# Side-chain changes in a nanobody against cold shock-like protein CspA

The target was the bacterial cold shock-like protein CspA: MATGTVKWFNDVKGFGFITPDDGSDDLFAHFSEIQAKGFKSLQENQRVSFDVKRGPKGKQAANIQPL

The starting nanobody, numbered sequentially along its chain, was: QLQLVESGGGLVQAGGSMRLSCAASGTISADYYGWHRQAPGKQRELVARIAGGSTDYDDSVKGRFTISRDNTKNTVYLQMNSLKVEDTAVYYCAAITYDVGPGGVDDFDYWGQGTQVTVSS

Predicted starting complex, target first:
């Protein structure tokens, strides 16, 4: 589990990027990985926890939880 | 390339049901599909989306509309129940593909031509 801050997220297209706290490169975030009861979206500067997974298109955030 | 063709629209009485279909074809496949609608004088709005096993719905349609996908037919559906006059709009199927690389993300949007849904009282 890692933590970071949402850099930006496009609600309509369902993706954005998270800046990890540990200084590693920004990480792709897709709405399908967001753990929310309502519409799965993130806000700029929102604090989140997440796992890092390697998919066919490289590293991305998984199991994204609002903090 | 990816082509999207909507069908199933038409005239329906309020309280009725209708199912829209979006047939996808081409050399590229997409995992993210959404239904959007545009009523006269309004901006186009996202109604429902599906990617993998995840779905999202606009609050105005939650509980009435269901998005689904049949991978064997490469077709996405929007089942619309308990239709209201305010659901009258042109409905568009959209798909999004992503190319995530060192410089960020390149995304590509694909749109159908739209299908008219008219709900009469």
């Amino acid at each position: 589990m890692a933590t970071g801050t949402v850099k930006w997220f496009n609600d309509v297209k369902g993706f954005g990027f998270i800046t990890p706290d540990d200084g590693s490169d920004d990480l792709f975030a897709h709405f399908s990985e967001i753990q929310a009861k309502g519409f799965k979206s993130l806000q700029e500067n929102q604090r989140v926890s997440f796992d890092v997974k390697r998919g066919p298109k490289g590293k991305q955030a998984a199991n994204i939880q609002p903090l | 390339q990816l082509q999207l063709v909507e069908s199933g629209g038409g005239l329906v009485q309020a309280g009725g049901s209708m199912r829209l279909s979006c047939a996808a074809s081409g050399t590229i496949s997409a995992d993210y599909y959404g239904w959007h609608r545009q009523a006269p004088g309004k901006q186009r709005e996202l109604v429902a989306r599906i990617a993998g096993g995840s779905t999202d719905y606009d609050d105005s349609v939650k509980g009435r509309f269901t998005i689904s996908r049949d991978n064997t037919k490469n077709t996405v559906y929007l089942q619309m129940n308990s239709l209201k006059v305010e659901d009258t709009a042109v409905y568009y199927c959209a798909a999004i593909t992503y190319d995530v690389g060192p410089g960020g993300v390149d995304d590509f949007d694909y749109w159908g031509q739209g299908t008219q849904v008219t709900v009469s009282s």

All structures and binding effects were predicted by computation, and none was measured experimentally.

## Polar and aromatic contacts of CDR3 and CDR2

Step 1, D107N in CDR3, was predicted to be harmless but no improvement, and was not kept. The binder's Asp107 had formed a salt bridge with target Lys13 and rested against Phe15. Asparagine retained the packing and hydrogen-bonded to the lysine, suggesting that a neutral polar partner sufficed here.

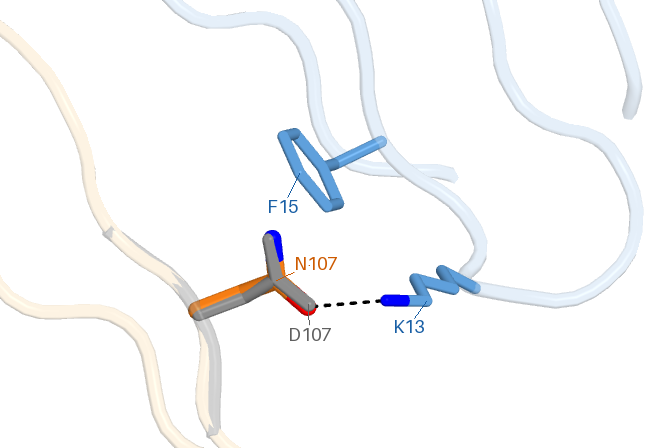
D107N beside target Lys13 and Phe15, with the old side chain gray, the new one orange and target residues blue. Throughout, dashed lines are the polar contacts of just the one model drawn; the text follows the consensus of the predictions, so the two can differ.

In step 2, D56N in CDR2 was predicted to weaken binding greatly. The binder's Asp56 had lain against target Phe31, Phe39 and Lys40, engaging that lysine through both a salt bridge and a hydrogen bond to its backbone. With asparagine, similar in shape but uncharged, the nanobody could not be placed reliably.

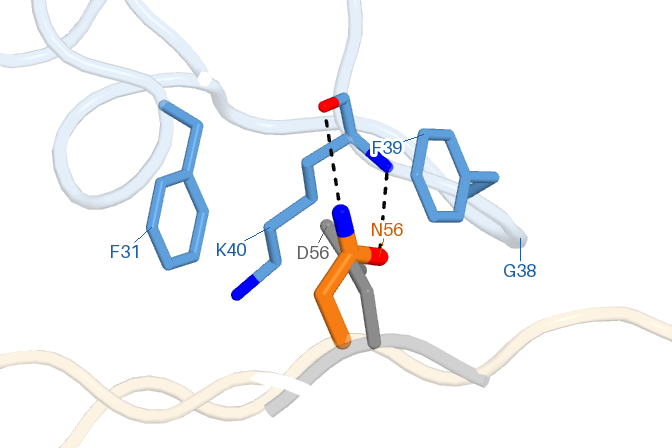
D56N with target Phe31, Gly38, Phe39 and Lys40.

Step 3, Y98E in CDR3, left the nanobody far less likely to bind, by the model. Its Tyr98 had touched target Phe15, Phe28 and His30, with hydrogen bonds to His30, the Lys13 backbone and, through its own backbone, Lys57. No dependable complex emerged with glutamate, whose charge probably made a poor substitute for a ring on this aromatic surface.

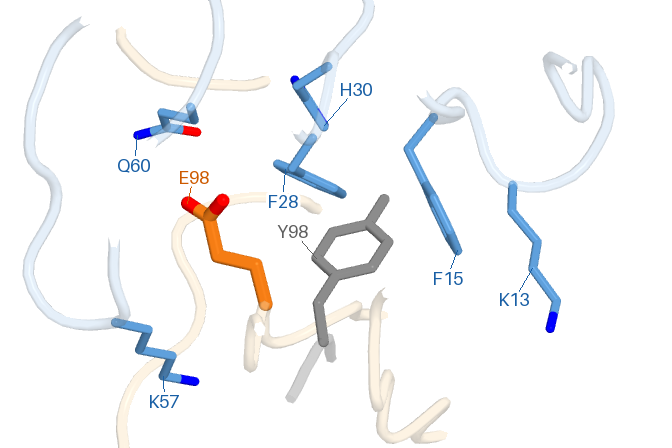
Y98E among target Lys13, Phe15, Phe28, His30 and Lys57.

S54Y in CDR2, step 4, was predicted to diminish binding sharply, so the starting nanobody remained the best design so far. Its Ser54 had sat against target Ser32 and hydrogen-bonded to that residue's backbone. The variant's placement was uncertain, perhaps because so close an approach left no room for tyrosine.

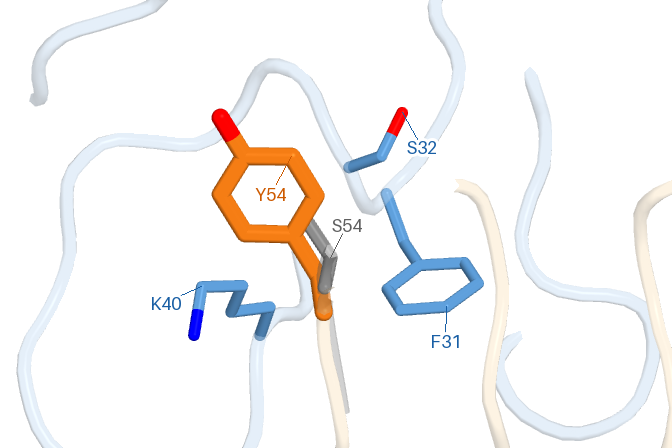
S54Y near target Phe31, Ser32 and Lys40.

## Around target Lys13 and Phe31

Step 5, I96Y in CDR3, was predicted to strengthen binding and was carried forward. The binder's Ile96 had leaned on target Lys13, whereas tyrosine made no consistent target contact, so the benefit may have been indirect. Binder Asp31 gained a salt bridge to target Lys57, while binder Tyr32 met His30 and moved its hydrogen bond from the target backbone at Val12 to Lys13. Meanwhile, binder Asp56 lost its salt bridge to Lys40, and binder Tyr98 its hydrogen bond to Lys13.

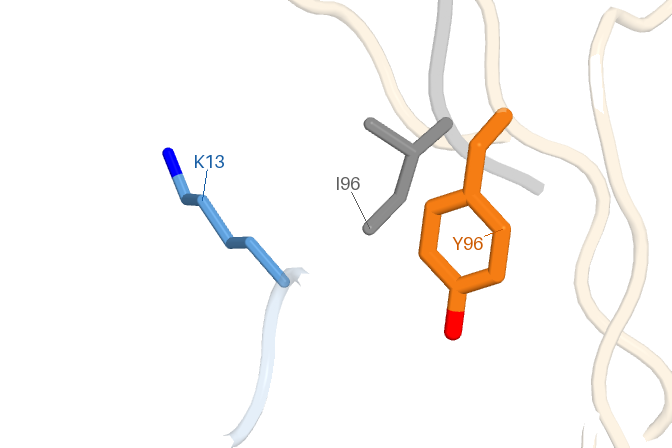
I96Y alongside target Lys13.

Step 6 combined Y32R/D107Y, in CDR1 and CDR3, and was predicted to be very harmful relative to the best design so far. Binder Tyr32 had contacted target Lys13, His30 and Phe31, and binder Asp107 had paired with Lys13. No reliable arrangement was found afterward. Adding positive charge and removing negative charge near a lysine may have been unfavorable, but the two effects could not be separated.

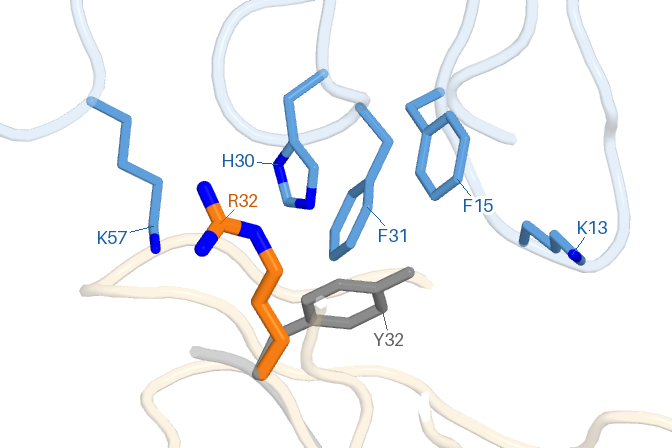
Y32R, overlaid on the earlier design's pose, with target Lys13, Phe15, His30 and Phe31.

In step 7, D56A was predicted to weaken binding and was dropped. The nanobody shifted, and its Ala56 touched target Asp25 instead of Phe31, Phe39 and Lys40. A methyl side chain cannot hydrogen-bond to the Lys40 backbone, an interaction that had plausibly helped position CDR2.

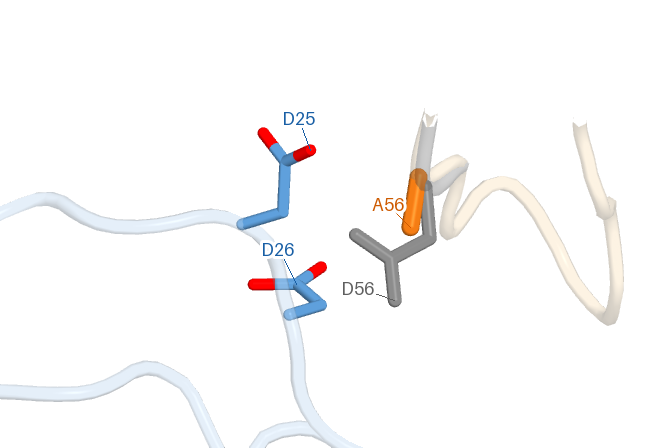
D56A, with the old binder overlaid on the new pose, near target Asp25 and Asp26.

Y32Q, step 8, left the nanobody about as likely to bind, by the model, and was not adopted. Like tyrosine, glutamine reached the backbone of target Lys13 and touched Phe31, but it hydrogen-bonded to His30 instead of packing against it. Neighboring contacts were both gained and lost. The ring therefore appeared dispensable when its replacement could reach the same partners.

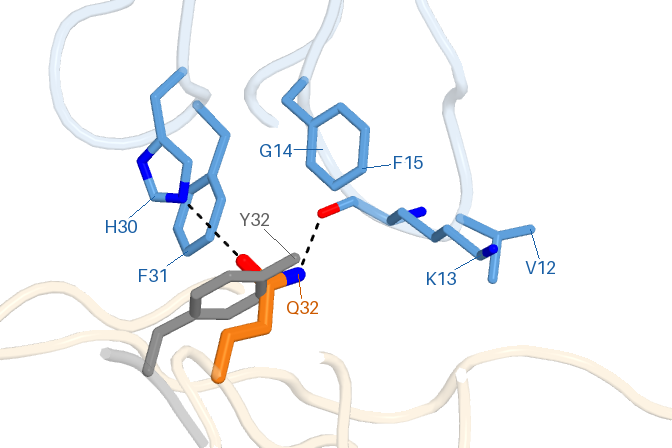
Y32Q with target Lys13, His30 and Phe31.

Step 9, R49Y in CDR2, was predicted to diminish binding severely. The binder's Arg49 had lain against target Phe31 and Phe39 while hydrogen-bonding to the backbone at Asp11 and Lys40. Tyrosine gave no trustworthy complex, possibly because its hydroxyl could not bridge those sites as arginine's branched tip had.

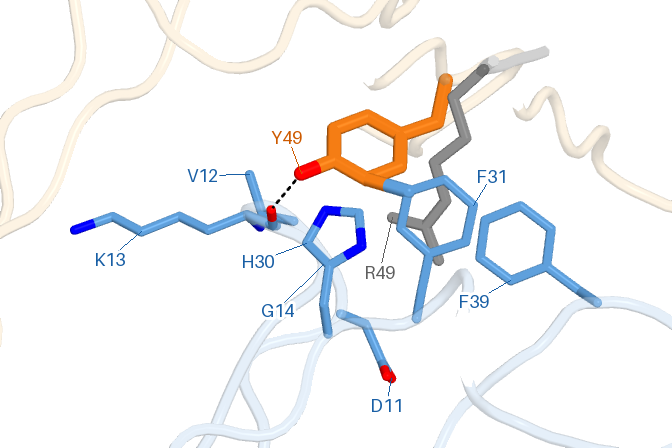
R49Y facing target Asp11, Phe31 and Phe39.

## CDR3 at target Phe28

In step 10, V105L was predicted to be harmful. Leucine touched the same target residues as valine, Phe15, Phe17 and Phe28, but binder Asp107 no longer packed against target Lys13. The larger side chain may have disturbed the loop's fit without finding a new partner.

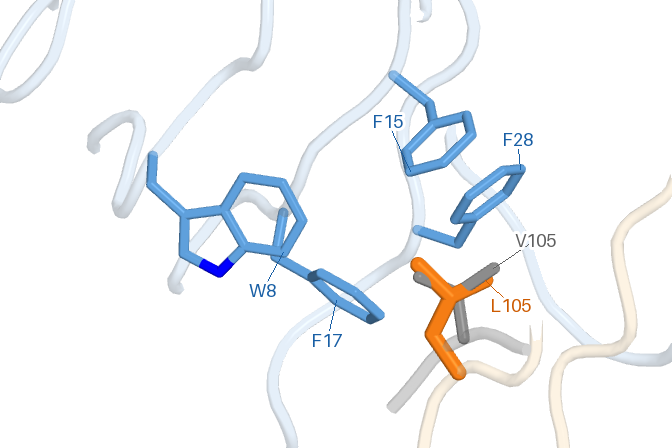
V105L beside target Trp8, Phe15, Phe17 and Phe28.

Step 11, V100I, was predicted to boost binding and joined I96Y in the best design so far. Isoleucine preserved valine's contact with target Phe28 and also reached Lys57. Its extra carbon probably extended the packing onto the lysine's nonpolar stem.

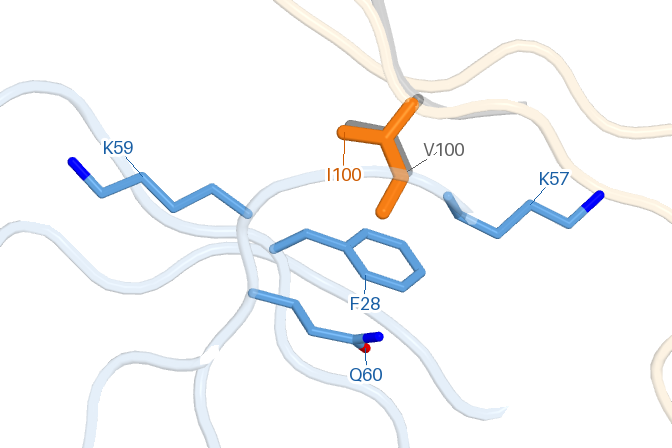
V100I with target Phe28, Lys57, Lys59 and Gln60.

## Around target Lys40, Lys57 and Phe17

Step 12 made D56N on this updated design and was predicted to weaken binding greatly. Asparagine retained the packing against target Phe31, Phe39 and Lys40 and the hydrogen bond to the Lys40 backbone. The contacts thus did not explain the result, although the lost charge may have contributed.

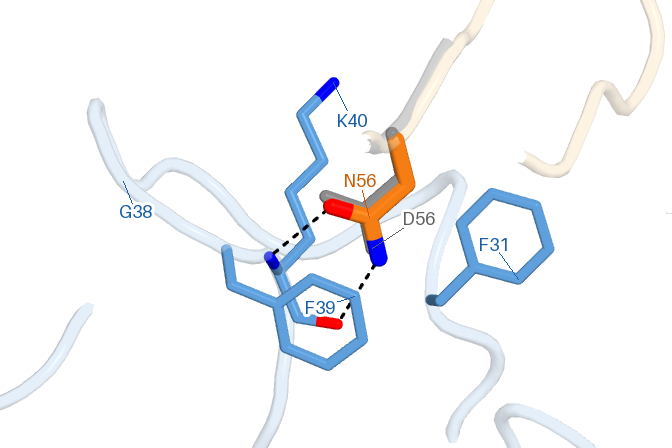
D56N alongside target Phe31, Phe39 and Lys40.

With D31Y in CDR1, step 13, the nanobody was much less likely to bind, by the model. Its Asp31 had formed a salt bridge with target Lys57, whereas tyrosine found no lasting partner. Binder Val105 also lost target Phe28. A new salt bridge between binder Asp109 and target Lys13 apparently did not compensate.

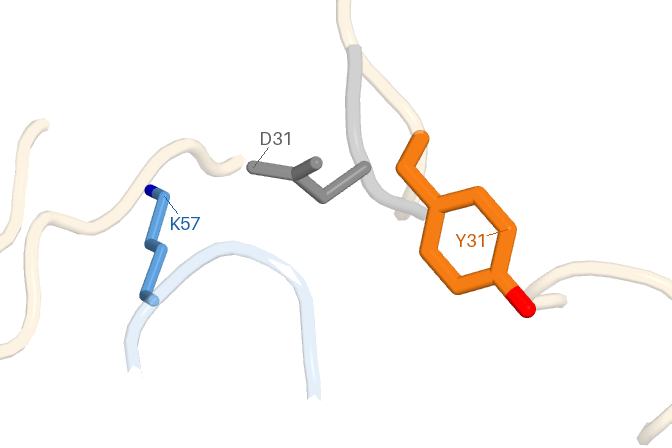
D31Y near target Lys57.

Step 14, G104W/D106K in CDR3, was predicted to be helpful, and both changes were kept. Binder position 104 only grazed target Phe17, as glycine or tryptophan, and position 106 had no persistent contact before or after. Nearby, binder Pro102 came to rest on target Asp25, and binder Gly103 formed a backbone-to-backbone hydrogen bond with target Asp26. An altered loop shape or charge may have favored this acidic stretch, but neither change could be credited alone.

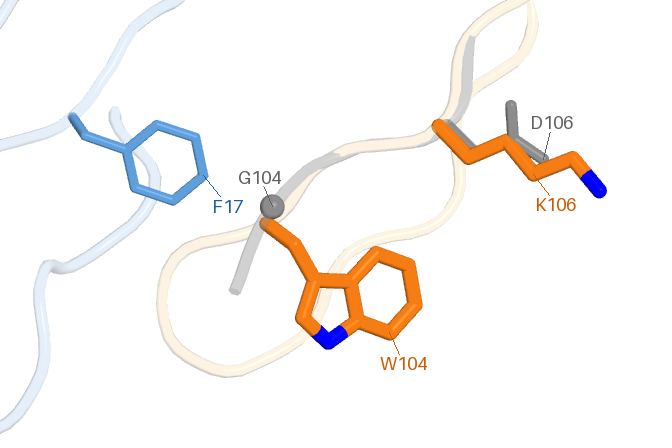
G104W/D106K with target Phe17.

## CDR2 at target Phe31 and Phe39

In step 15, D56E was predicted to diminish binding. Glutamate preserved the charge and the contacts with target Phe39 and Lys40 but no longer touched Phe31, and the backbone of binder Thr55 lost its hydrogen bond to Lys40. Side-chain length therefore seemed to matter even with the charge intact.

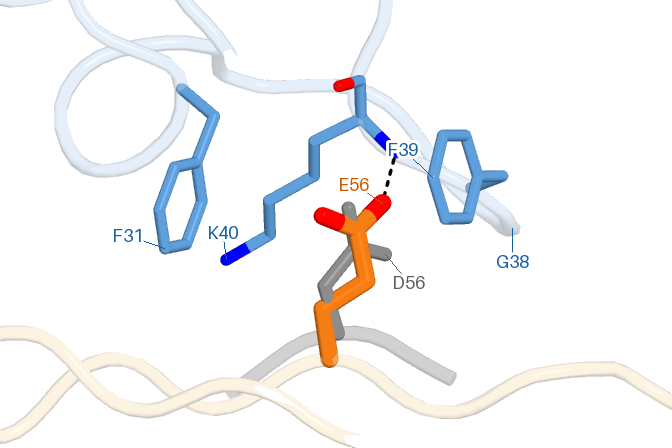
D56E beside target Phe31, Gly38, Phe39 and Lys40.

Step 16, R49I, was predicted to be highly harmful. Isoleucine kept only the contact with target Phe31, giving up Phe39 and the hydrogen bonds to Asp11 and Lys40. Binder Thr55 and Asp107 also lost contacts, although binder Leu46 reached target Val12. As with R49Y, arginine's combination of reach and hydrogen bonding appeared hard to replace.

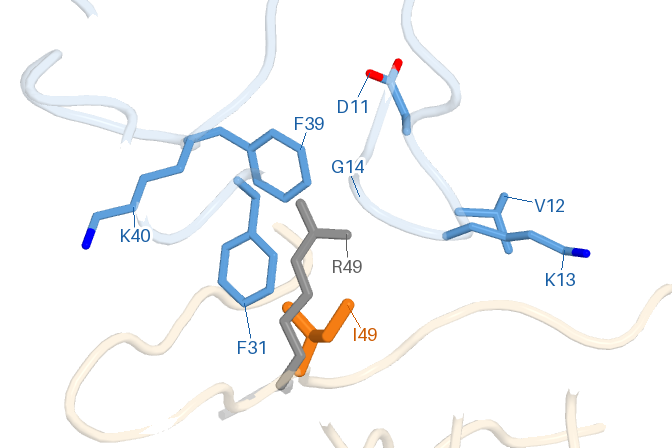
R49I with target Asp11, Val12, Phe31, Phe39 and Lys40.

## The whole interface

The best design overall carried I96Y/V100I/G104W/D106K and was, by the model, far more likely to bind than the starting nanobody: QLQLVESGGGLVQAGGSMRLSCAASGTISADYYGWHRQAPGKQRELVARIAGGSTDYDDSVKGRFTISRDNTKNTVYLQMNSLKVEDTAVYYCAAYTYDIGPGWVKDFDYWGQGTQVTVSS

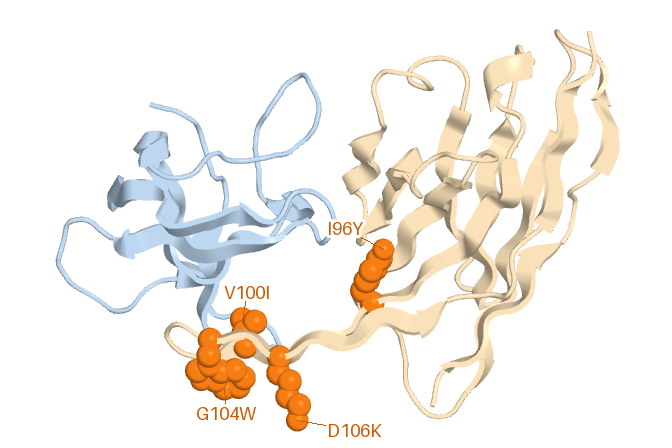
The final complex, with the target pale blue, the binder pale orange and side chains differing from the start as orange spheres.

The predictions favored a binder that covered CspA's exposed aromatic rings while engaging nearby lysines and backbone groups. In CDR3, this meant an aromatic Tyr98 at target Phe28 and His30, isoleucine at position 100 reaching Phe28 and Lys57, and a compact Val105 against Trp8, Phe15, Phe17 and Phe28. In CDR2, it meant a long, hydrogen-bonding Arg49 and a short, acidic Asp56 at target Phe31, Phe39 and Lys40, with a small Ser54 alongside.

An acid was preferred at binder position 31, opposite target Lys57, while positions 32 and 107 tolerated amides that still hydrogen-bonded to target Lys13. Binder Tyr96 and the Trp104/Lys106 pair were favored despite little direct contact. The predictions argued against replacing binder Asp31, Arg49, Asp56 or Tyr98, adding bulk at positions 54 or 105, and combining Arg32 with Tyr107.